An aspartate on a helix of the target, a RelE/ParE family toxin of a type II toxin-antitoxin system from Gammaproteobacteria, lay against three residues of the starting nanobody at once. All structures and binding outcomes described here were computed, not measured.

Target: MKTVVETENFEKKSNKIWTESEKEDFITWIAVRYKDGDVISGAQGVRKVRWRQGHSGKSGGVRVIYFNYLDDGEVWLLDIYPKNQQDNIKPTDAKKLKGDAK

Starting nanobody: QVKLEESGGGLVQAGGSLRLSCAASGSISRLNLVGWFRQAPGKEREFVADILSLTGLTYYADSVKGRFTIYRDNYKNTVYLQMNSLKPEDTAVYYCNAVDLRLNRQYWGQGTQVTVSS

In silico complex, binder last:
């Protein structure tokens, strides 16, 4: 089970998008399911995963951008956005998020 | 410490149904995530389904979507896996898994055998 680390960017954005319960459920899930997200080609191992927004009853869902640091036992949550605001993230932007997180 | 006990496994013909149960010794509502994995001989343990405690959202492996349903009964302190339209490929030991985020712990049951004959 991985330790989940929120970047400041993720914390600020997720607090506007999720209830506390929705966020806790996602953190629990990604701590054990971090391998299920899609690898973003050309982004040095950065992954994306689609997550349903069940509390509000809305069907839109969100995308979460994250990275699994193999040596540290950590999963870093880099970004979150509603699916209807943004199509696929560019690989260069995903790499920048990972670089800026450290 | 939580103990998980699986039951409901057995031998069934293809096309049949089984319902697996995962009973927890502590309150199941304290467990953030409860789910099912399975392992066939010579294969890695694979995810089947899980249910999240706070929102009740469920997630399924593609291989079982539409055939299996996970649900929770807080009154009986149990999570169920209803398995319909069973196939020989579903033959495996099925394990209950639970996650307690506050204690940073996972719990595993001992497993229950499901065998689907053609």
């Amino acid at each position: 089970m991985k330790t989940v680390v929120e970047t400041e960017n993720f914390e600020k954005k997720s607090n506007k998008i999720w209830t506390e319960s929705e966020k806790e459920d996602f953190i629990t899930w990604i701590a054990v399911r971090y391998k299920d997200g899609d690898v973003i080609s050309g982004a040095q191992g950065v992954r994306k995963v689609r997550w349903r927004q069940g509390h509000s009853g809305k069907s839109g869902g969100v995308r979460v951008i994250y990275f699994n640091y193999l040596d540290d036992g950590e999963v870093w949550l880099l970004d979150i956005y509603p699916k209807n605001q943004q199509d696929n993230i560019k690989p260069t932007d995903a790499k920048k998020l990972k670089g800026d997180a450290k | 410490q939580v103990k998980l006990e699986e039951s409901g496994g057995g031998l069934v013909q293809a096309g049949g149904s089984l319902r697996l149960s995962c009973a927890a010794s502590g309150s199941i509502s304290r467990l953030n995530l409860v789910g099912w994995f399975r392992q066939a001989p010579g294969k890695e343990r694979e995810f089947v389904a899980d249910i999240l405690s706070l929102t009740g959202l469920t997630y399924y492996a593609d291989s079982v979507k539409g055939r299996f349903t996970i649900y929770r009964d807080n009154y009986k302190n149990t999570v169920y896996l209803q398995m319909n339209s069973l196939k020989p490929e579903d033959t495996a030991v099925y394990y209950c898994n639970a996650v307690d985020l506050r204690l940073n712990r996972q719990y595993w049951g001992q497993g229950t055998q499901v065998t689907v004959s053609s």

Numbering ran sequentially along each chain, without an antibody scheme. The aspartate, target D25, met binder L52, L54 and T55 in CDR2. Further along the helix, target T28 touched CDR1, and target R33 formed a salt bridge with binder D50. CDR3 covered target M1 and V32. Each candidate carried mutations in the binder and was compared with the baseline, the best design up to that point.

## Candidate 1: CDR1 and CDR2 together

What L33T+L52F+T55I+L57F did to predicted binding was reduce it. No reliable pose emerged. Isoleucine lacked the hydroxyl with which T55 could hydrogen-bond to target D25, and the phenylalanines added bulk, but the loss could not be assigned to any one mutation.

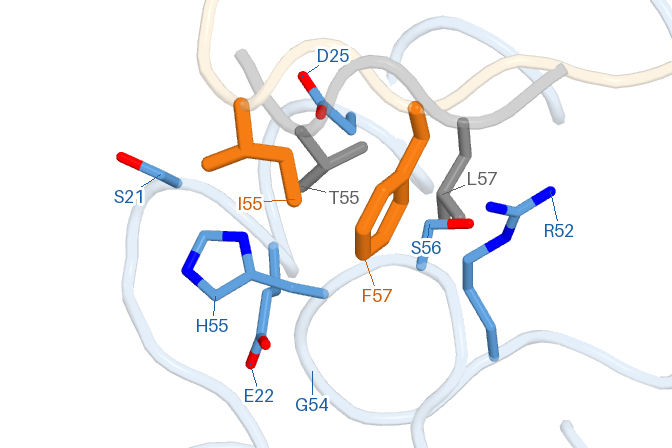
T55I and L57F near target S21, E22, D25, R52 and G54, with old side chains gray, new ones orange and target residues blue. Dashes in these pictures mark polar contacts in a single prediction; the text follows the consensus of the predictions, so the two can differ.

## Candidate 2: An acid at position 32

N32D seemed neutral for modelled binding and was not kept. The asparagine had rested against target T28, which the aspartate only grazed. Elsewhere, gains and losses may have cancelled: binder L52, for example, reached target T28 but left W51.

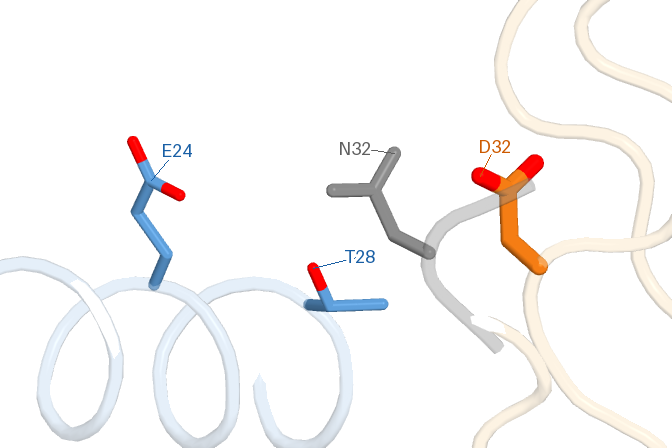
N32D beside target E24 and T28.

## Candidate 3: Serine at position 100

D100S produced tighter predicted binding and entered the baseline. The aspartate had made no steady target contact, and the serine merely brushed target M1, while binder T58 gained a backbone hydrogen bond to target R52. The benefit may have been indirect, through the charge or shape of CDR3.

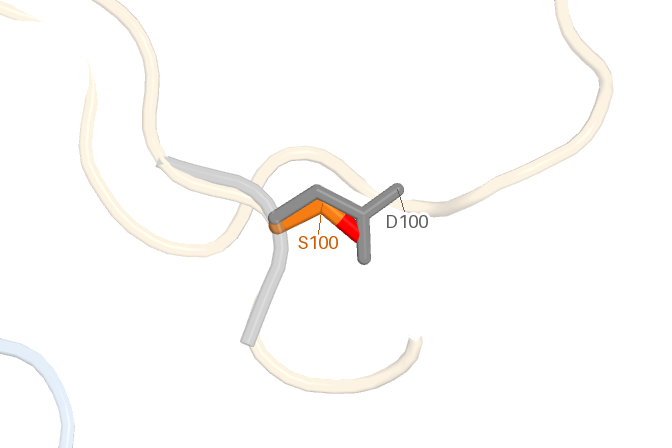
D100S, with no target residue near enough to be drawn.

## Candidate 4: Alanine at position 52

With L52A, the binder was predicted to hold the target far less firmly, and it could not be placed with confidence. The leucine had lain against target D25 and W51, a space that a lone methyl group presumably filled poorly.

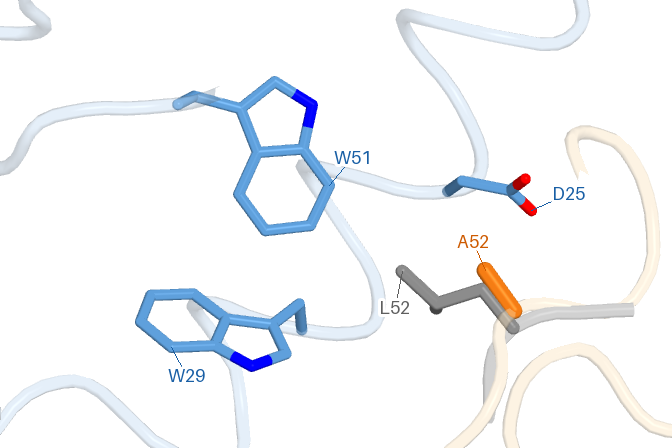
L52A among target D25, W29 and W51.

## Candidate 5: Threonine at position 33

In silico, the affinity of L33T fell far below the baseline. The leucine had contacted target T28 and W29, whereas the variant had no dependable pose. A shorter, partly polar side chain probably made a poor partner for the tryptophan ring.

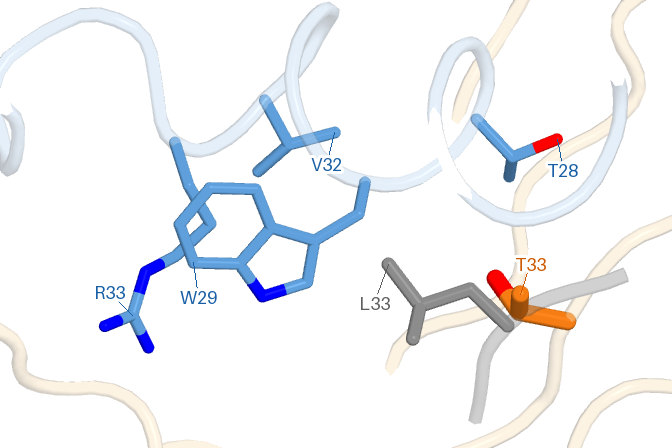
L33T facing target T28, W29, V32 and R33.

## Candidate 6: Asparagine at position 101

The effect of L101N was to improve predicted binding, and it was carried forward. The leucine had leaned on the acidic target E24; the asparagine instead met target T28 and hydrogen-bonded to it. This better polar match plausibly outweighed the loss of a hydrogen bond between binder N32 and target E24.

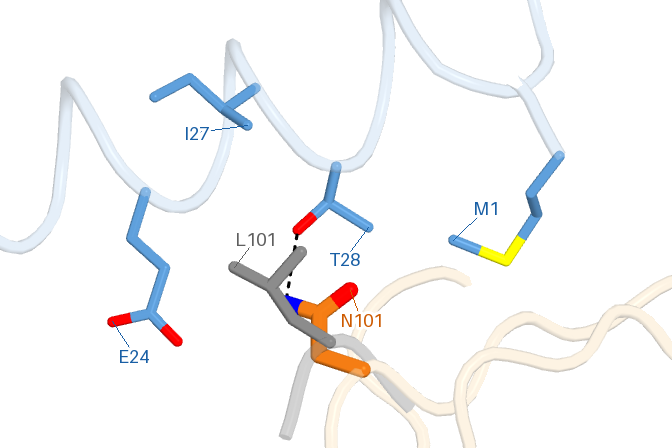
L101N near target M1, E24, I27 and T28.

## Candidate 7: Three leucines and position 101

L52A+L54I+L57N+N101P appeared to hurt modelled binding. Proline kept contact with target T28 but lost the hydrogen bond, while N57 gained one to the backbone of target R52. I54 no longer reached target E24. A52 still touched target D25 and W51, so alanine there did not always abolish the pose. The individual effects could not be separated.

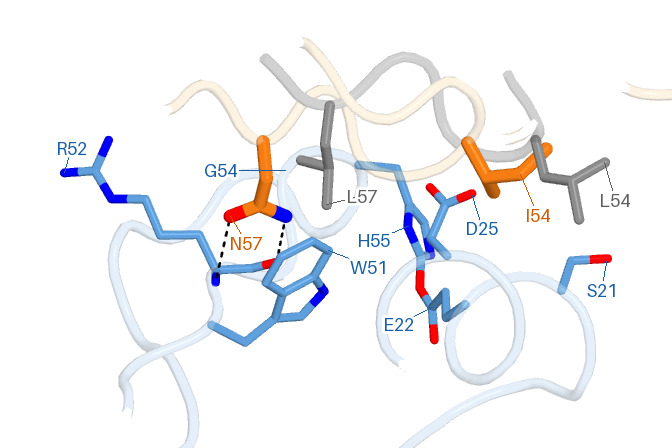
L54I and L57N with target S21, D25, W51, R52 and G54.

## Candidate 8: Glycine at position 54

Compared with the baseline, L54G gave much looser predicted binding. The backbone hydrogen bond to target D25 survived, but the leucine's packing against target S21, E24 and D25 vanished. In this setting, nothing appeared to compensate for the missing surface or for the flexibility of glycine.

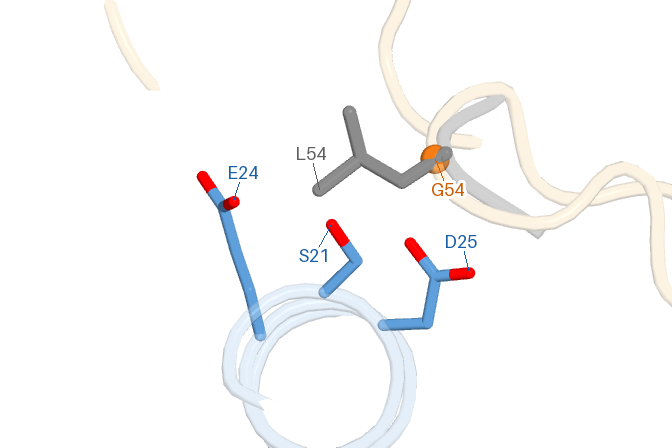
L54G beside target S21, E24 and D25.

## Candidate 9: Polar and charged side chains

With N32T+L52N+S53K+T58E, the modelled binder held the target much less firmly and had no well-defined pose. S53 and T58 had been marginal contacts, and N32 had met target T28. Replacing the leucine beside target W51 with an amide was a plausible cause, though it was not tested alone.

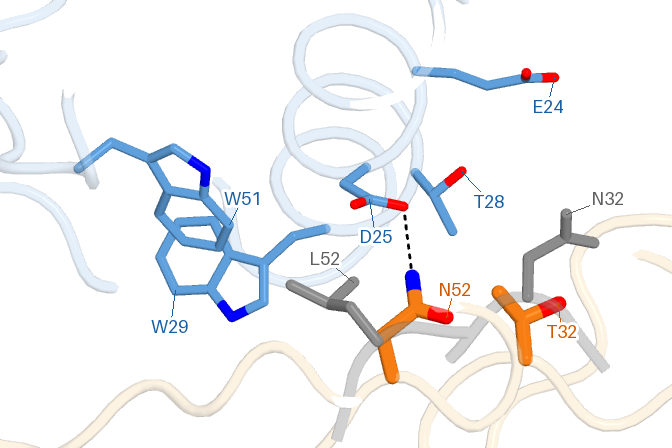
L52N and N32T near target E24, D25, T28, W29 and W51.

## Candidate 10: Leucine at position 104

The computed affinity of N104L declined relative to the baseline. Both side chains only skimmed target M1, so the added hydrophobicity bought no packing. Contacts from binder T55 to target S21 and from binder L57 to target G54 were lost, for no evident local reason.

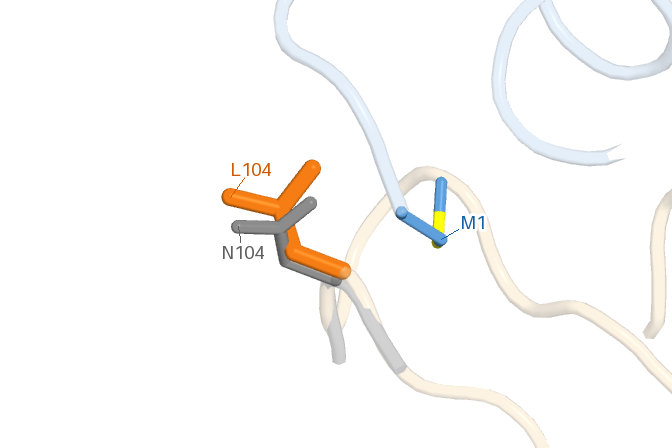
N104L next to target M1.

## Candidate 11: Asparagine at position 57

What L57N did on its own was reduce predicted binding. The leucine had spanned target W51, R52 and G54, and the asparagine retained only the last. Although similar in size, the amide seemed less suited to the tryptophan ring and the aliphatic stem of the arginine.

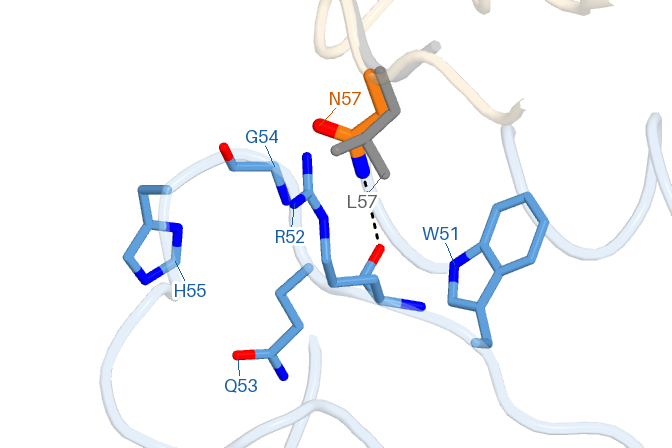
L57N against the target loop from W51 to H55.

## Candidate 12: Serine at position 99

V99S seemed to hurt modelled binding badly. The valine had sat among target M1, T28 and V32, and with serine no trustworthy pose was found. This largely nonpolar patch probably needed the valine's methyl groups and offered little to a hydroxyl.

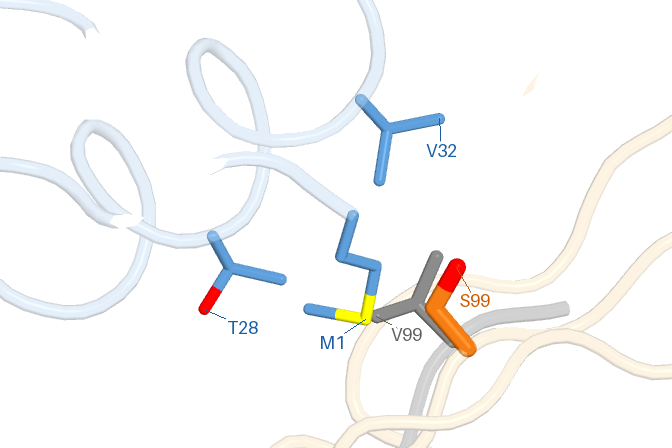
V99S among target M1, T28 and V32.

## Candidate 13: Serine at position 50

D50S produced far looser predicted binding than the baseline. The aspartate had formed a salt bridge with target R33 and a hydrogen bond with target W29. The short, neutral serine made neither and scarcely reached W29, which suggested that the carboxylate mattered on this arginine-bearing surface.

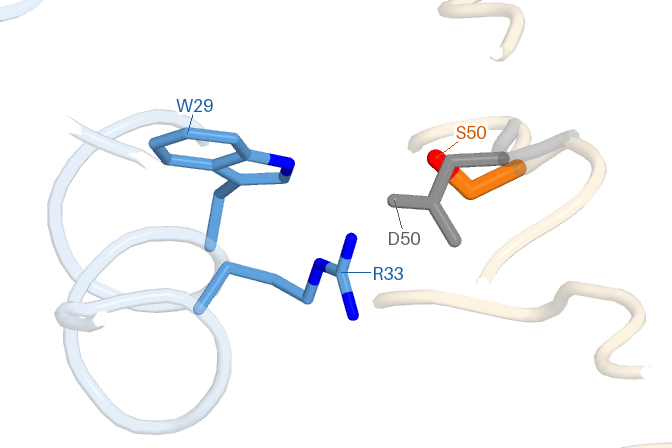
D50S facing target W29 and R33.

## Candidate 14: Tyrosine at position 52

With L52Y, the binder was expected to hold the target far less firmly. No convincing pose replaced the leucine's fit against target D25 and W51. Since alanine had also fared badly, the position seemed to select for shape, with a phenol ring too large and a methyl too small.

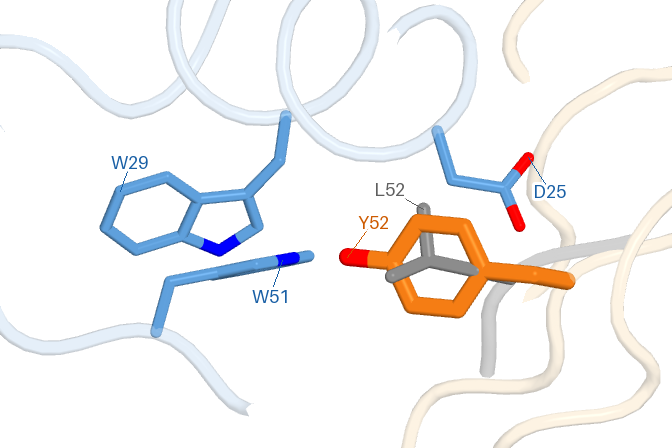
L52Y among target D25, W29 and W51.

## Candidate 15: CDR2 and position 104

In silico, the affinity of L54G+L57N+T58L+N104H improved over the baseline, and all four mutations were carried forward. H104 lay against target M1 and T3 and hydrogen-bonded to the M1 backbone, where asparagine had hardly made contact. Binder G54 formed backbone hydrogen bonds to target S21 as well as D25, while N57 and L58 only brushed the target loop. Binder D50 left target W29 and R33 for a salt bridge with target R52, and binder Q106 gained a hydrogen bond to R33.

L54G and L57N had each been harmful alone, so their cost was apparently offset or altered in this rearranged interface. The histidine's contacts offered one explanation, but no candidate isolated it.

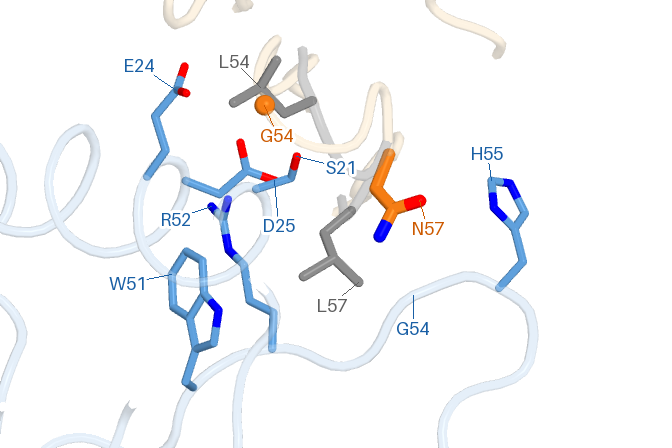
L54G and L57N with target S21, E24, D25, W51, R52 and G54.

## Candidate 16: Lysine at position 100

The effect of S100K was to reduce predicted binding sharply. The serine had made only glancing contact with target M1, and the variant gave no reliable pose, so contacts did not explain the loss. Serine's advantage over both aspartate and lysine suggested a preference for a small, neutral residue.

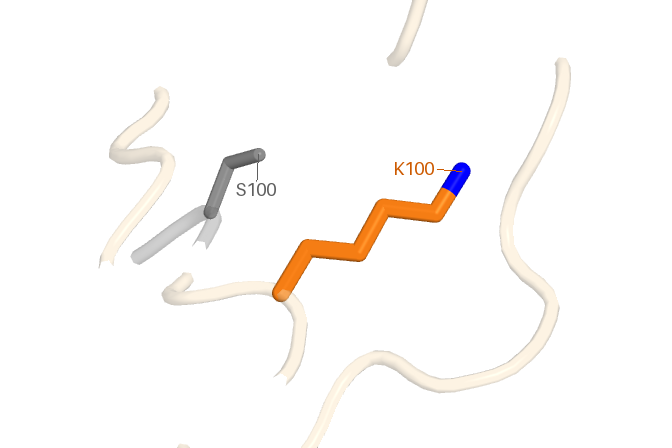
S100K, with no target residue close enough to appear.

## Candidate 17: Glutamate at position 106

Q106E seemed to help modelled binding and joined the baseline. Contact with target V32 was preserved, and the hydrogen bond to target R33 became a salt bridge. With almost no change in shape, the glutamate probably supplied the countercharge that R33 had lost when binder D50 changed partners.

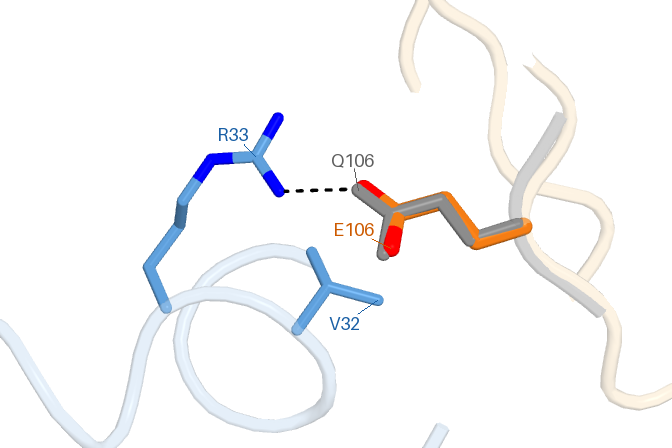
Q106E beside target V32 and R33.

## Candidate 18: Tyrosine at position 54

Against the baseline, G54Y produced much looser predicted binding. The tyrosine covered target S21, E24 and D25, as leucine once had, but lost the backbone hydrogen bond to S21. Binder L52 and T55 lost contact with target T28 and S21, respectively, and binder D50 switched from target R52 back to R33. The ring may have displaced the loop from the arrangement that suited the other mutations.

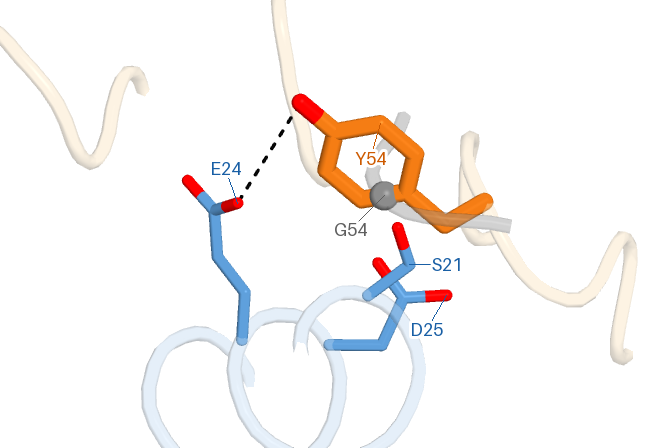
G54Y beside target S21, E24 and D25.

## What the target asked of a binder

The best design was candidate 17, which carried L54G+L57N+T58L+D100S+L101N+N104H+Q106E and was predicted to bind far better than the starting nanobody.

Final nanobody: QVKLEESGGGLVQAGGSLRLSCAASGSISRLNLVGWFRQAPGKEREFVADILSGTGNLYYADSVKGRFTIYRDNYKNTVYLQMNSLKPEDTAVYYCNAVSNRLHREYWGQGTQVTVSS

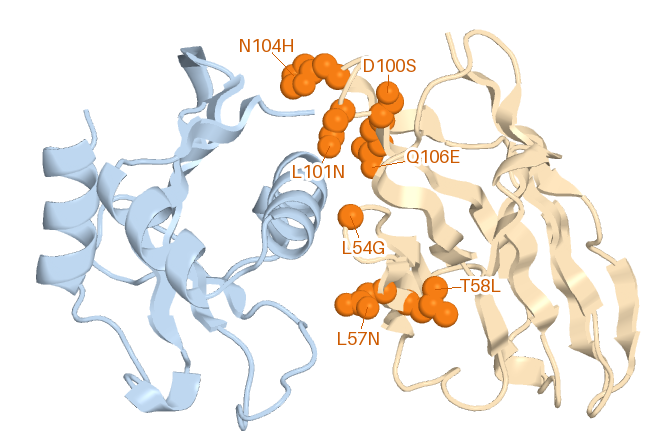
The final complex, with the target pale blue, the binder pale orange and side chains that differ from the start as orange spheres.

The predictions favored an aliphatic core on the binder: L33 against target W29, L52 against target D25, T28 and W51, and V99 against target M1, T28 and V32. Around it they favored matched polar groups, with acids at binder positions 50 and 106 for target R52 and R33, and asparagine at 101 for target T28. Binder T55 and H104 hydrogen-bonded to target D25 and the M1 backbone, respectively, although neither contribution was tested alone.

Positions 54 and 57 depended on context. Leucine won at each in single comparisons, and glycine and asparagine were favored only together with T58L+N104H. The changes predicted to be worth avoiding were small polar residues at 33 or 99, a smaller or aromatic residue at 52, loss of the acid at 50, a charge at 100, leucine at 104, and tyrosine at 54 once the loop's backbone had settled against the target helix.